Student: The site on this target features a proline, set in a strand near a phenylalanine. How does a binder make use of such a surface?

The target is an archaeal DUF655 domain-containing protein: MRERRFHREPREKLLEEFVYILDYLPYGYGAGMRRGYSSRPTAQAIGEKYFTLLELRLIEGLELKIGEKLPLIGGLESQLLKVSKRLTYDELTATARAELPNIIRIIVEQREKEFVEFFNEAQPLTTKMHSLELLYGIGKKTLWKILNERKRKKFTSFQDIRERTKIDPVKLIVERIIEELSKEQKHYLFVKPYRRRPYF

The starting design is an 84-residue minibinder: MSEEVKEILKAIEEEYDETVKEIVKEILEELPEDEAEIFAKKVKEGIYGAFFAAIFLRSKATGKTKYLAEKLIKSLDELRRRRQ

Here is the predicted structure of the unmutated complex.
């Protein structure tokens, strides 16, 4: 009955240790607001560990660059910036949405070991669907090639996957992460499902 | 440089790689004594403190100091990734 009860810590705000800046708004959201609204400097960001979309409220004068990584743990939240809320994909600015694929690619490439392990350990979801098939462009033929190759020898890198299967795993992972961020899914591979709890 | 800053530089000797330590030393030489002490204390707190100090310094500084802060941010990120 109650599908929305959380067993995890409610108001969990500090799952992310580092974020990447997707958009930097030194005057806040002024372009989309009525004249006379004063907004603090703001950034939109994506978390390195869980791909959490976050709005950051910044102290005046703090200079940030799109694509830059910042820590969220260690006291910074109280002095220079605060996580003000978790964002949905639709709440991202056009700039942030445009930057998202490249930033996710950087994160995925830096976490190569984990994502290669996903290819090596991925399992069927149902009797008729394999979890790898959730990656756009992987049908039954490509699936069998991946499974046969990993059975012969575990994949060691993204390049190894490219060479032995002829797919681009980074591209497919990035596209799937964006899909999971932007639309509700029946199954999630990489992004924790959004639950109706505020970030903080 | 002040005695407190010298003690901090000694204390972080094994915390950071040579690249980071050299950039930190260059920054400390550029800063007034009171700012250098604040910066050094943040670096002593650990890698998160060092990121904080570098980002703040880049936002406030100009010229050589801003350049060094930008270098520090990059070097800290490289160090963090090697630890993972």
């Amino acid at each position: 009955m109650r599908e929305r009860r959380f067993h995890r810590e409610p108001r969990e705000k500090l799952l992310e240790e580092f974020v990447y800046i997707l958009d930097y708004l030194p005057y806040g959201y002024g372009a989309g607001m009525r004249r006379g609204y004063s907004s603090r400097p703001t950034a939109q960001a994506i978390g390195e560990k869980y791909f959490t979309l976050l709005e950051l409220r910044l102290i005046e004068g703090l200079e940030l660059k799109i694509g830059e990584k910042l820590p969220l743990i260690g006291g910074l939240e109280s002095q220079l910036l605060k996580v003000s809320k978790r964002l949905t994909y639709d709440e991202l600015t056009a700039t942030a949405r445009a930057e998202l694929p490249n930033i996710i690619r950087i994160i995925v490439e830096q976490r190569e070991k984990e994502f290669v392990e996903f290819f090596n350990e991925a399992q069927p979801l149902t009797t008729k669907m394999h979890s790898l098939e959730l990656l756009y462009g992987i049908g039954k033929k490509t699936l069998w090639k991946i499974l046969n190759e990993r059975k012969r020898k575990k994949f060691t890198s993204f390049q190894d996957i490219r060479e032995r299967t002829k797919i681009d795993p980074v591209k497919l992972i990035v596209e799937r992460i964006i899909e999971e961020l932007s639309k509700e899914q029946k199954h999630y591979l990489f992004v924790k499902p959004y639950r109706r709890r505020p970030y903080f | 440089m002040s005695e407190e800053v010298k003690e901090i530089l000694k204390a972080i000797e094994e915390e950071y790689d040579e690249t980071v330590k050299e950039i930190v030393k260059e920054i400390l030489e550029e800063l007034p004594e009171d700012e250098a002490e604040i910066f050094a204390k943040k670096v002593k707190e650990g890698i998160y403190g060092a990121f904080f100090a570098a980002i703040f310094l880049r936002s406030k500084a100009t010229g050589k100091t801003k350049y060094l802060a930008e270098k520090l941010i990059k070097s800290l990120d490289e160090l963090r990734r090697r630890r993972q």

Tutor: Its helix 4 lays Tyr48 and Phe51 against target Pro71 and Phe18, while helix 5 supplies charged side chains. The structures and binding changes here all come from computation, not measurement. Each variant is compared with the template, the best design so far.

Student: What does Ile47 to Glu do in the binder's helix 4?

Tutor: Predicted affinity is essentially unchanged. Neither side chain makes steady contact with the target, which probably explains why a charge is tolerated. The starting design remains the template.

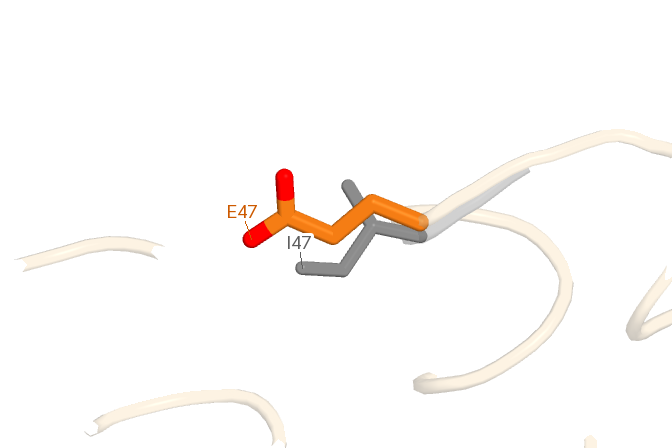
Ile47 to Glu, with no target residue near enough to draw; in close-ups, old side chains are gray, new ones orange and target residues blue. Throughout, dashed lines are the polar contacts of just the one model drawn; some don't hold up in repeat predictions, and the text doesn't count them.

Student: What about Phe52 to Gly, Asp77 to Asn and Arg81 to Lys together?

Tutor: Computed binding goes down, and the variant cannot be placed reliably. In the template, Phe52 rests on target Leu76, Gln79 and Leu80, Asp77 forms a salt bridge with target Lys69, and Arg81 meets target Gln110. Losing the ring and the negative charge could both matter, but their effects are not separated.

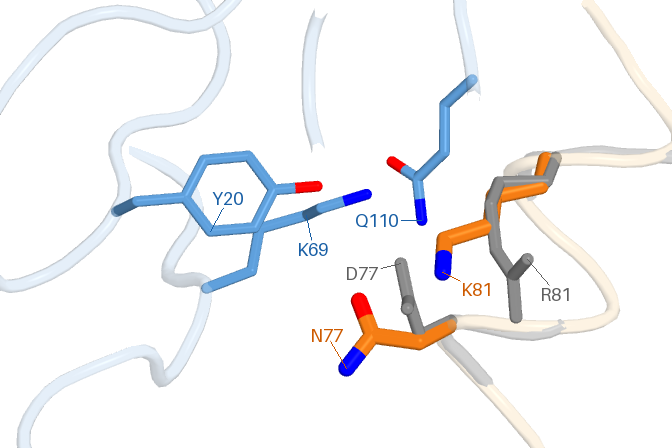
Asp77 to Asn and Arg81 to Lys, laid onto the template's pose, with target Tyr20, Lys69 and Gln110.

Student: And Phe51 to Trp with Arg81 to Lys?

Tutor: Predicted affinity increases greatly, making this the template. Trp51 lies on target Phe18 and Pro71 as phenylalanine did, and its larger ring plausibly covers them better. Lys81 loses the Gln110 contact, and binder Arg80 loses a salt bridge with target Glu48. Tryptophan is the likelier source of the gain, though it is not tested alone.

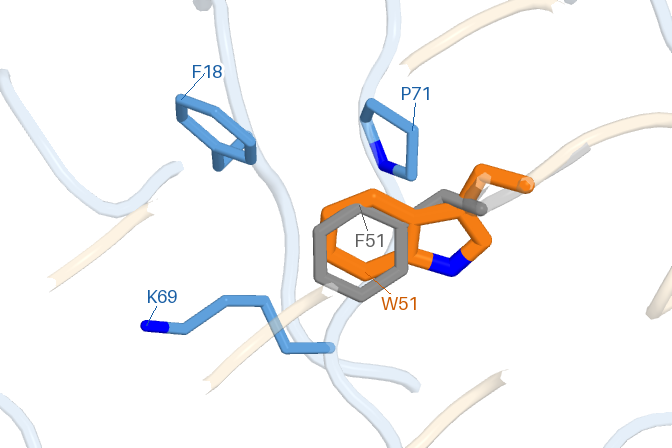
Phe51 to Trp, with target Phe18, Lys69 and Pro71.

Student: How do Phe52 to Tyr, Ile55 to Glu and Phe56 to Met fare, all in helix 4?

Tutor: They rank far lower, with no trustworthy pose. The template's Phe52 and Ile55 both touch target Leu80, and Phe56 touches target Ile59. A carboxylate among such nonpolar groups would be costly to bury, but any of the three mutations could contribute.

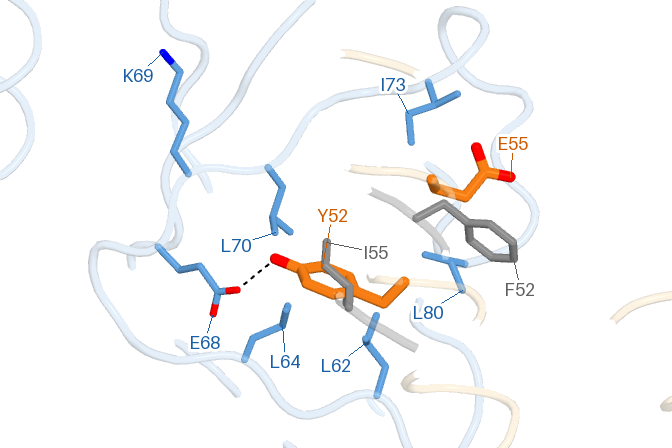
Phe52 to Tyr and Ile55 to Glu, with target residues including Leu62, Leu70 and Leu80.

Student: What happens with Arg58 to Val, in the same helix?

Tutor: Computed binding falls sharply, and the placement becomes uncertain. Arg58 forms a salt bridge with target Glu68 and a hydrogen bond to the backbone of target Glu63. Valine's side chain can do neither, so those bonds seem to outweigh any repulsion between arginine and nearby target Lys65.

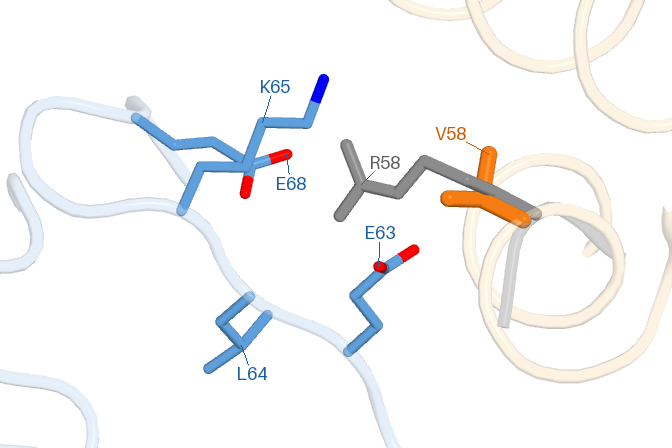
Arg58 to Val, laid onto the template's pose, with target Glu63, Leu64, Lys65 and Glu68.

Student: Suppose we take Trp51 to Leu and Glu70 to Trp.

Tutor: That pair is predicted to be very damaging, and no dependable pose emerges. Leucine offers less surface for target Phe18 and Pro71, while tryptophan cannot keep Glu70's salt bridge with target Lys65. Either loss might be responsible.

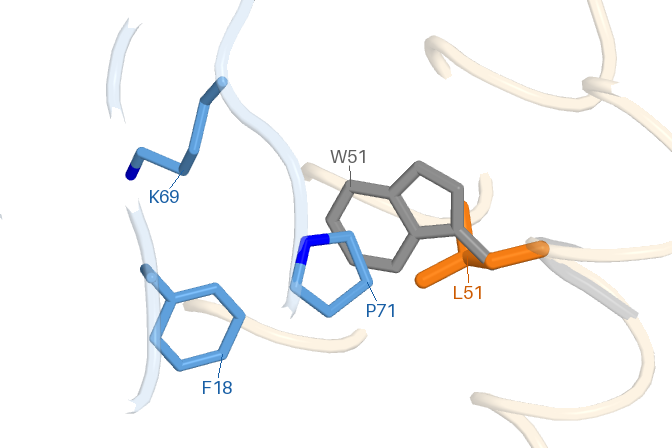
Trp51 to Leu, laid onto the template's pose, with target Phe18, Lys69 and Pro71.

Student: What of Arg58 to Ala with Arg80 to Ala?

Tutor: Predicted affinity decreases steeply, leaving the pose in doubt. Like valine, Ala58 lacks the reach and charge to engage target Glu63 and Glu68, which may be explanation enough. Ala80 also removes most of a side chain that leans on target Phe18.

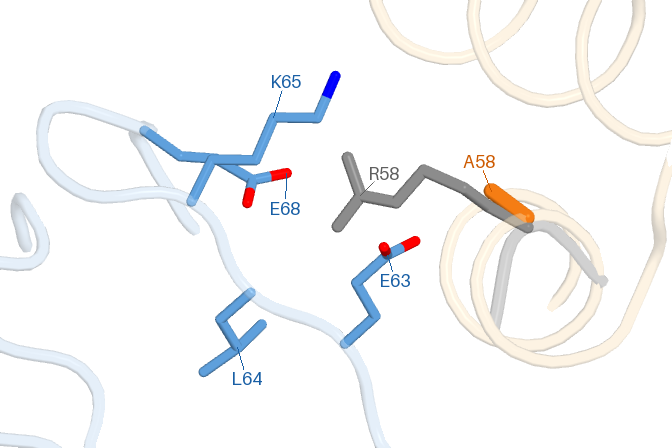
Arg58 to Ala, laid onto the template's pose, with target Glu63, Leu64, Lys65 and Glu68.

Student: And Phe52 to Trp by itself?

Tutor: Computed binding goes up, and this becomes the template. The ring keeps target Leu80 but trades Leu76 and Gln79 for Leu70, Pro71, Glu77 and Leu81. It also gains a hydrogen bond to the target backbone at Pro71, which an indole NH can donate and a phenyl ring cannot. That fit apparently outweighs lost contacts elsewhere, such as binder Ile55 with target Leu80.

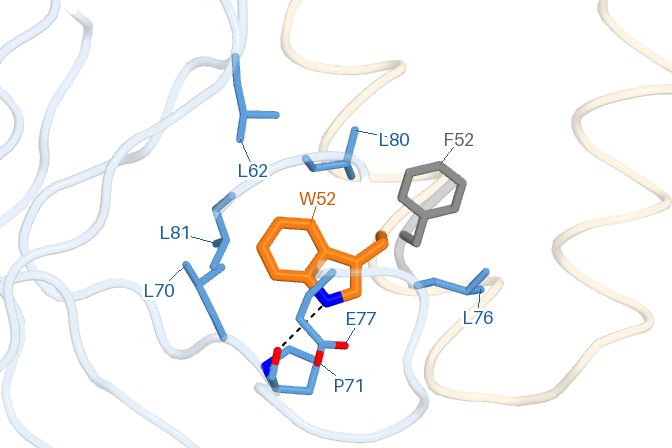
Phe52 to Trp, with target Leu62, Leu70, Pro71, Leu76, Glu77, Leu80 and Leu81.

Student: What comes of Glu45 to Phe in helix 3, with Lys81 to Tyr in helix 5?

Tutor: They are predicted to be tolerated, with no real gain, so the template stays. Phe45 sits against target Leu76 as glutamate did, and Tyr81, like lysine, only grazes target Gln110. These rings seem to find little extra to grip at the interface's edge.

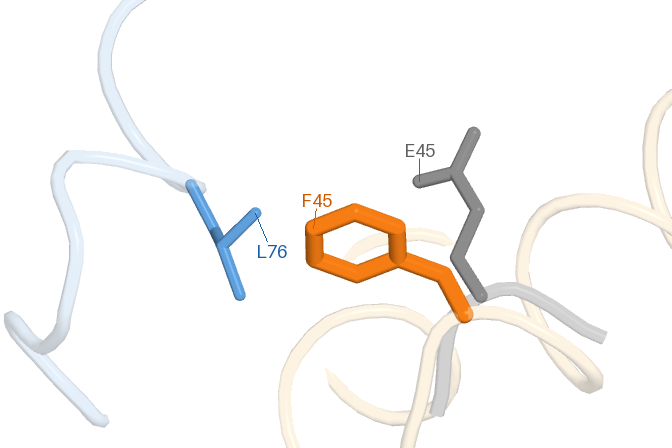
Glu45 to Phe, with target Leu76.

Student: How about Asp77 to Ser, Arg80 to Thr and Lys81 to Arg, all in helix 5?

Tutor: The combination is predicted to be advantageous and is carried forward. Ser77 gives up the salt bridge with target Lys69, but Thr80 removes a positive charge beside that lysine while still touching target Phe18. Arg81 regains contact with target Gln110, and binder Trp51 now also rests on Lys69. Reduced repulsion and closer packing may both help, though no single mutation can take the credit.

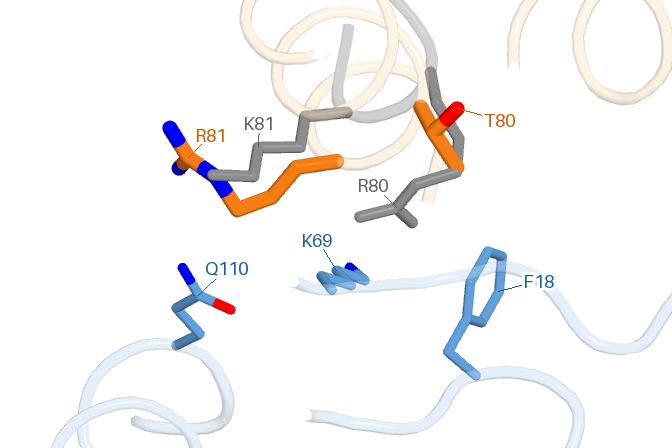
Arg80 to Thr and Lys81 to Arg, with target Phe18, Lys69 and Gln110.

Student: What does Ser59 to Asn do in helix 4?

Tutor: It ranks lower. Asn59 keeps serine's hydrogen bond to the backbone of target Glu63 but loses contact with target Leu62, which binder Trp52 and Phe56 pick up. Binder Lys66 also loses its salt bridge with Glu63. Perhaps the larger side chain fits this loop less neatly.

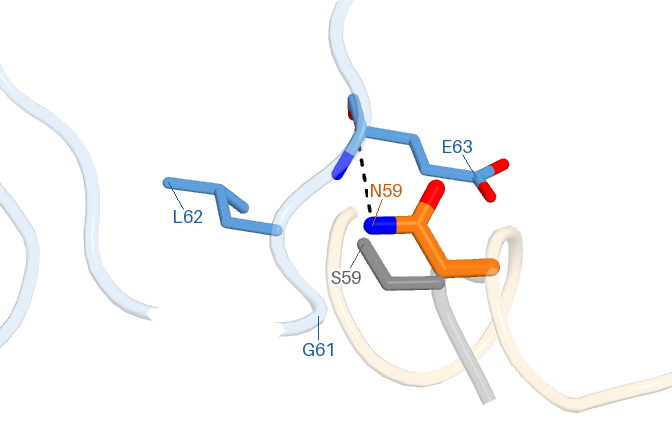
Ser59 to Asn, with target Gly61, Leu62 and Glu63.

Student: And Tyr48 to Met together with Ser59 to Asn?

Tutor: Predicted affinity decreases greatly. Asn59 shifts its hydrogen bond to the backbone of target Gly61, and binder Lys66 again loses its salt bridge. Met48 keeps tyrosine's target partners, Phe18, Pro71 and Ile73, and adds Gly74. The drop exceeds that with Asn59 alone, suggesting that a flexible chain replaces the flat ring poorly, although the contacts themselves do not show why.

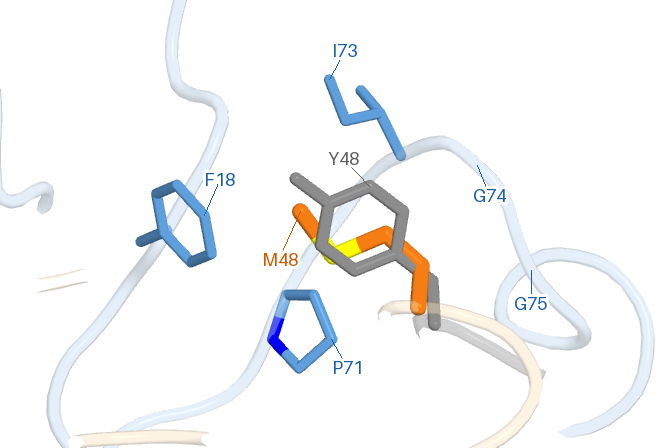
Tyr48 to Met, with target Phe18, Pro71, Ile73, Gly74 and Gly75.

Student: What about Lys42 to Leu, Glu45 to Gln and Tyr48 to Asp?

Tutor: Computed binding goes down a long way. Leu42 and Gln45, in helix 3, both settle against target Leu76, where the old residues made little or no contact. Asp48, however, keeps only target Pro71, losing Phe18 and Ile73. A short, charged side chain on that nonpolar patch is the likeliest cause.

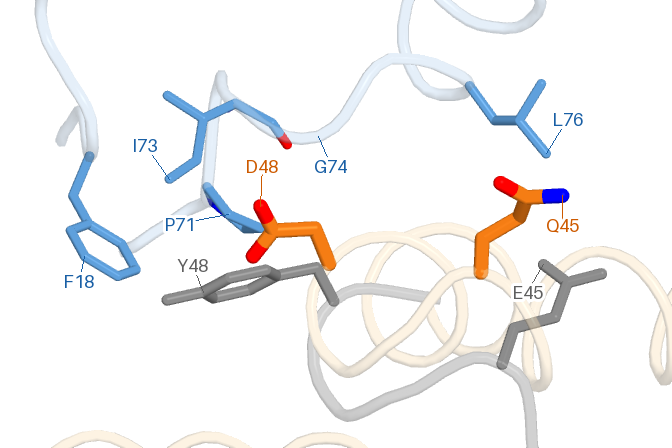
Tyr48 to Asp and Glu45 to Gln, with target Phe18, Pro71, Ile73, Gly74 and Leu76.

Student: How does Tyr48 to Leu with Ser59 to Val turn out?

Tutor: The variant ranks much lower. Leu48 touches target Phe18, Ile73 and Gly74 but misses Pro71. Val59 keeps target Leu62 but, lacking a hydroxyl, loses the hydrogen bond to Glu63. Binder Trp52 also moves its hydrogen bond from the target backbone at Pro71 to Ile73. Nonpolar character alone seems insufficient, though the blame cannot be divided.

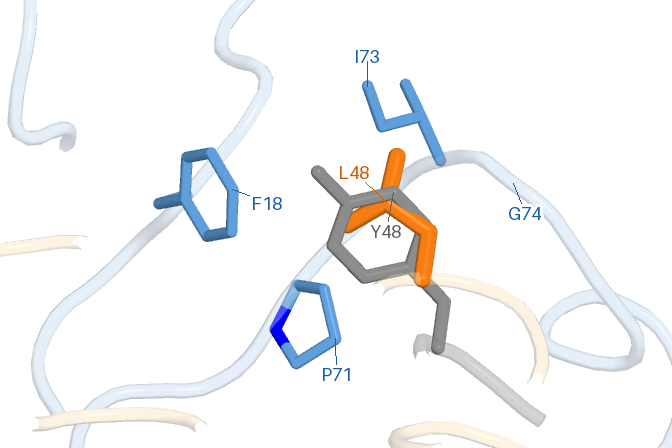
Tyr48 to Leu, with target Phe18, Pro71, Ile73 and Gly74.

Student: And Glu45 to Gln, Ile55 to Pro and Arg81 to Trp?

Tutor: These are predicted to be severely damaging, with no reliable placement. The template's Ile55 only brushes target Leu62, Glu63, Leu64, Glu68 and Leu70, but proline could distort helix 4, which carries most of the interface. Replacing Arg81 may also disturb the contact with target Gln110.

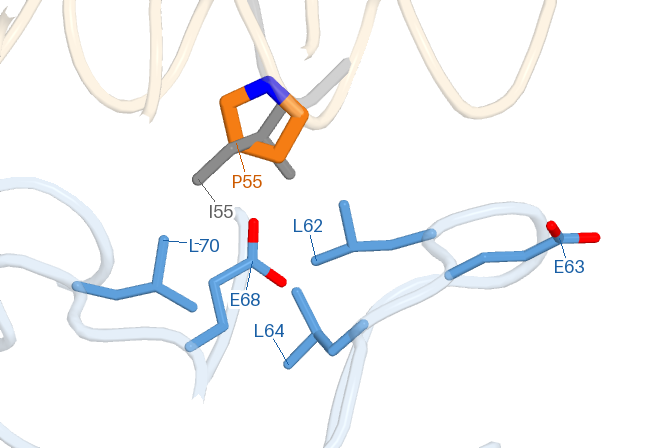
Ile55 to Pro, with target Leu62, Glu63, Leu64, Glu68 and Leu70.

Student: What happens with Trp51 to Glu and Ile55 to Leu?

Tutor: Predicted affinity drops heavily, and the pose is unresolved. Glutamate might in principle attract target Lys69, but it cannot cover Phe18 and Pro71 as tryptophan does. That seems more serious than the conservative swap at binder position 55, although neither is isolated.

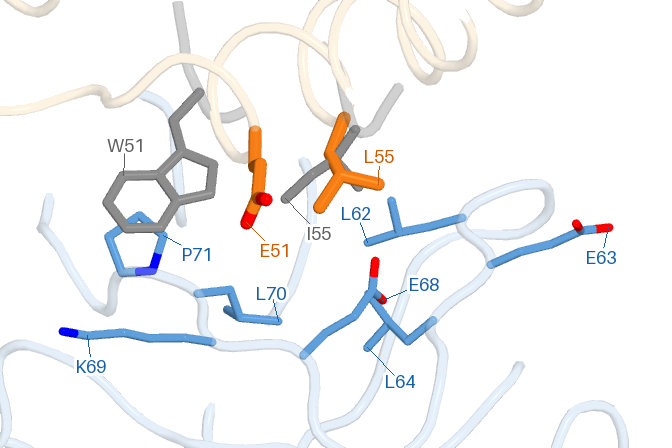
Ile55 to Leu and Trp51 to Glu, with target residues including Leu62, Lys69, Leu70 and Pro71.

Student: Which design comes out best overall?

Tutor: The one with Phe51 to Trp, Phe52 to Trp, Asp77 to Ser and Arg80 to Thr, and arginine restored at position 81. It ranks far above the start, with a confidently predicted interface.

Its sequence is: MSEEVKEILKAIEEEYDETVKEIVKEILEELPEDEAEIFAKKVKEGIYGAWWAAIFLRSKATGKTKYLAEKLIKSLSELTRRRQ

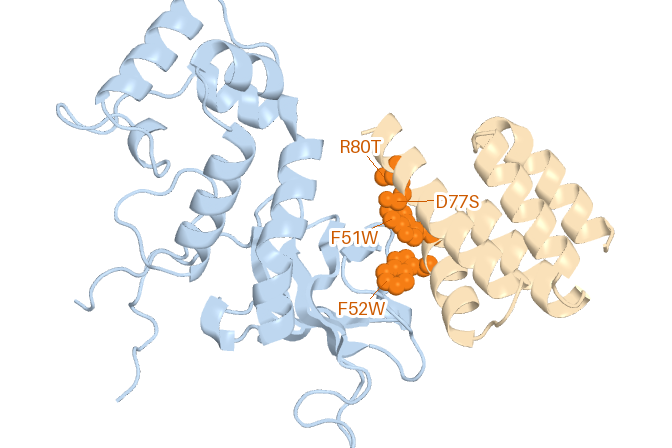
The final complex, with the target pale blue, the binder pale orange and side chains that differ from the start as orange spheres.

Student: So what does this target want from a binder?

Tutor: The predictions favor large aromatics around target Pro71: Tyr48 and Trp51 covering it and Phe18, and Trp52 reaching the leucines while bonding to the backbone. At target Glu63 and Glu68, they favor long, positive Arg58 and small, polar Ser59, flanked by salt bridges from binder Lys66 to target Glu63 and binder Glu70 to target Lys65. Near target Lys69, neutral Ser77 and Thr80 do well together with Arg81. Binder positions 45 and 47 look permissive. The predictions argue against shrinking Arg58 or enlarging Ser59 and, from combined mutations, against smaller or charged replacements for the aromatics and glutamate or proline at position 55.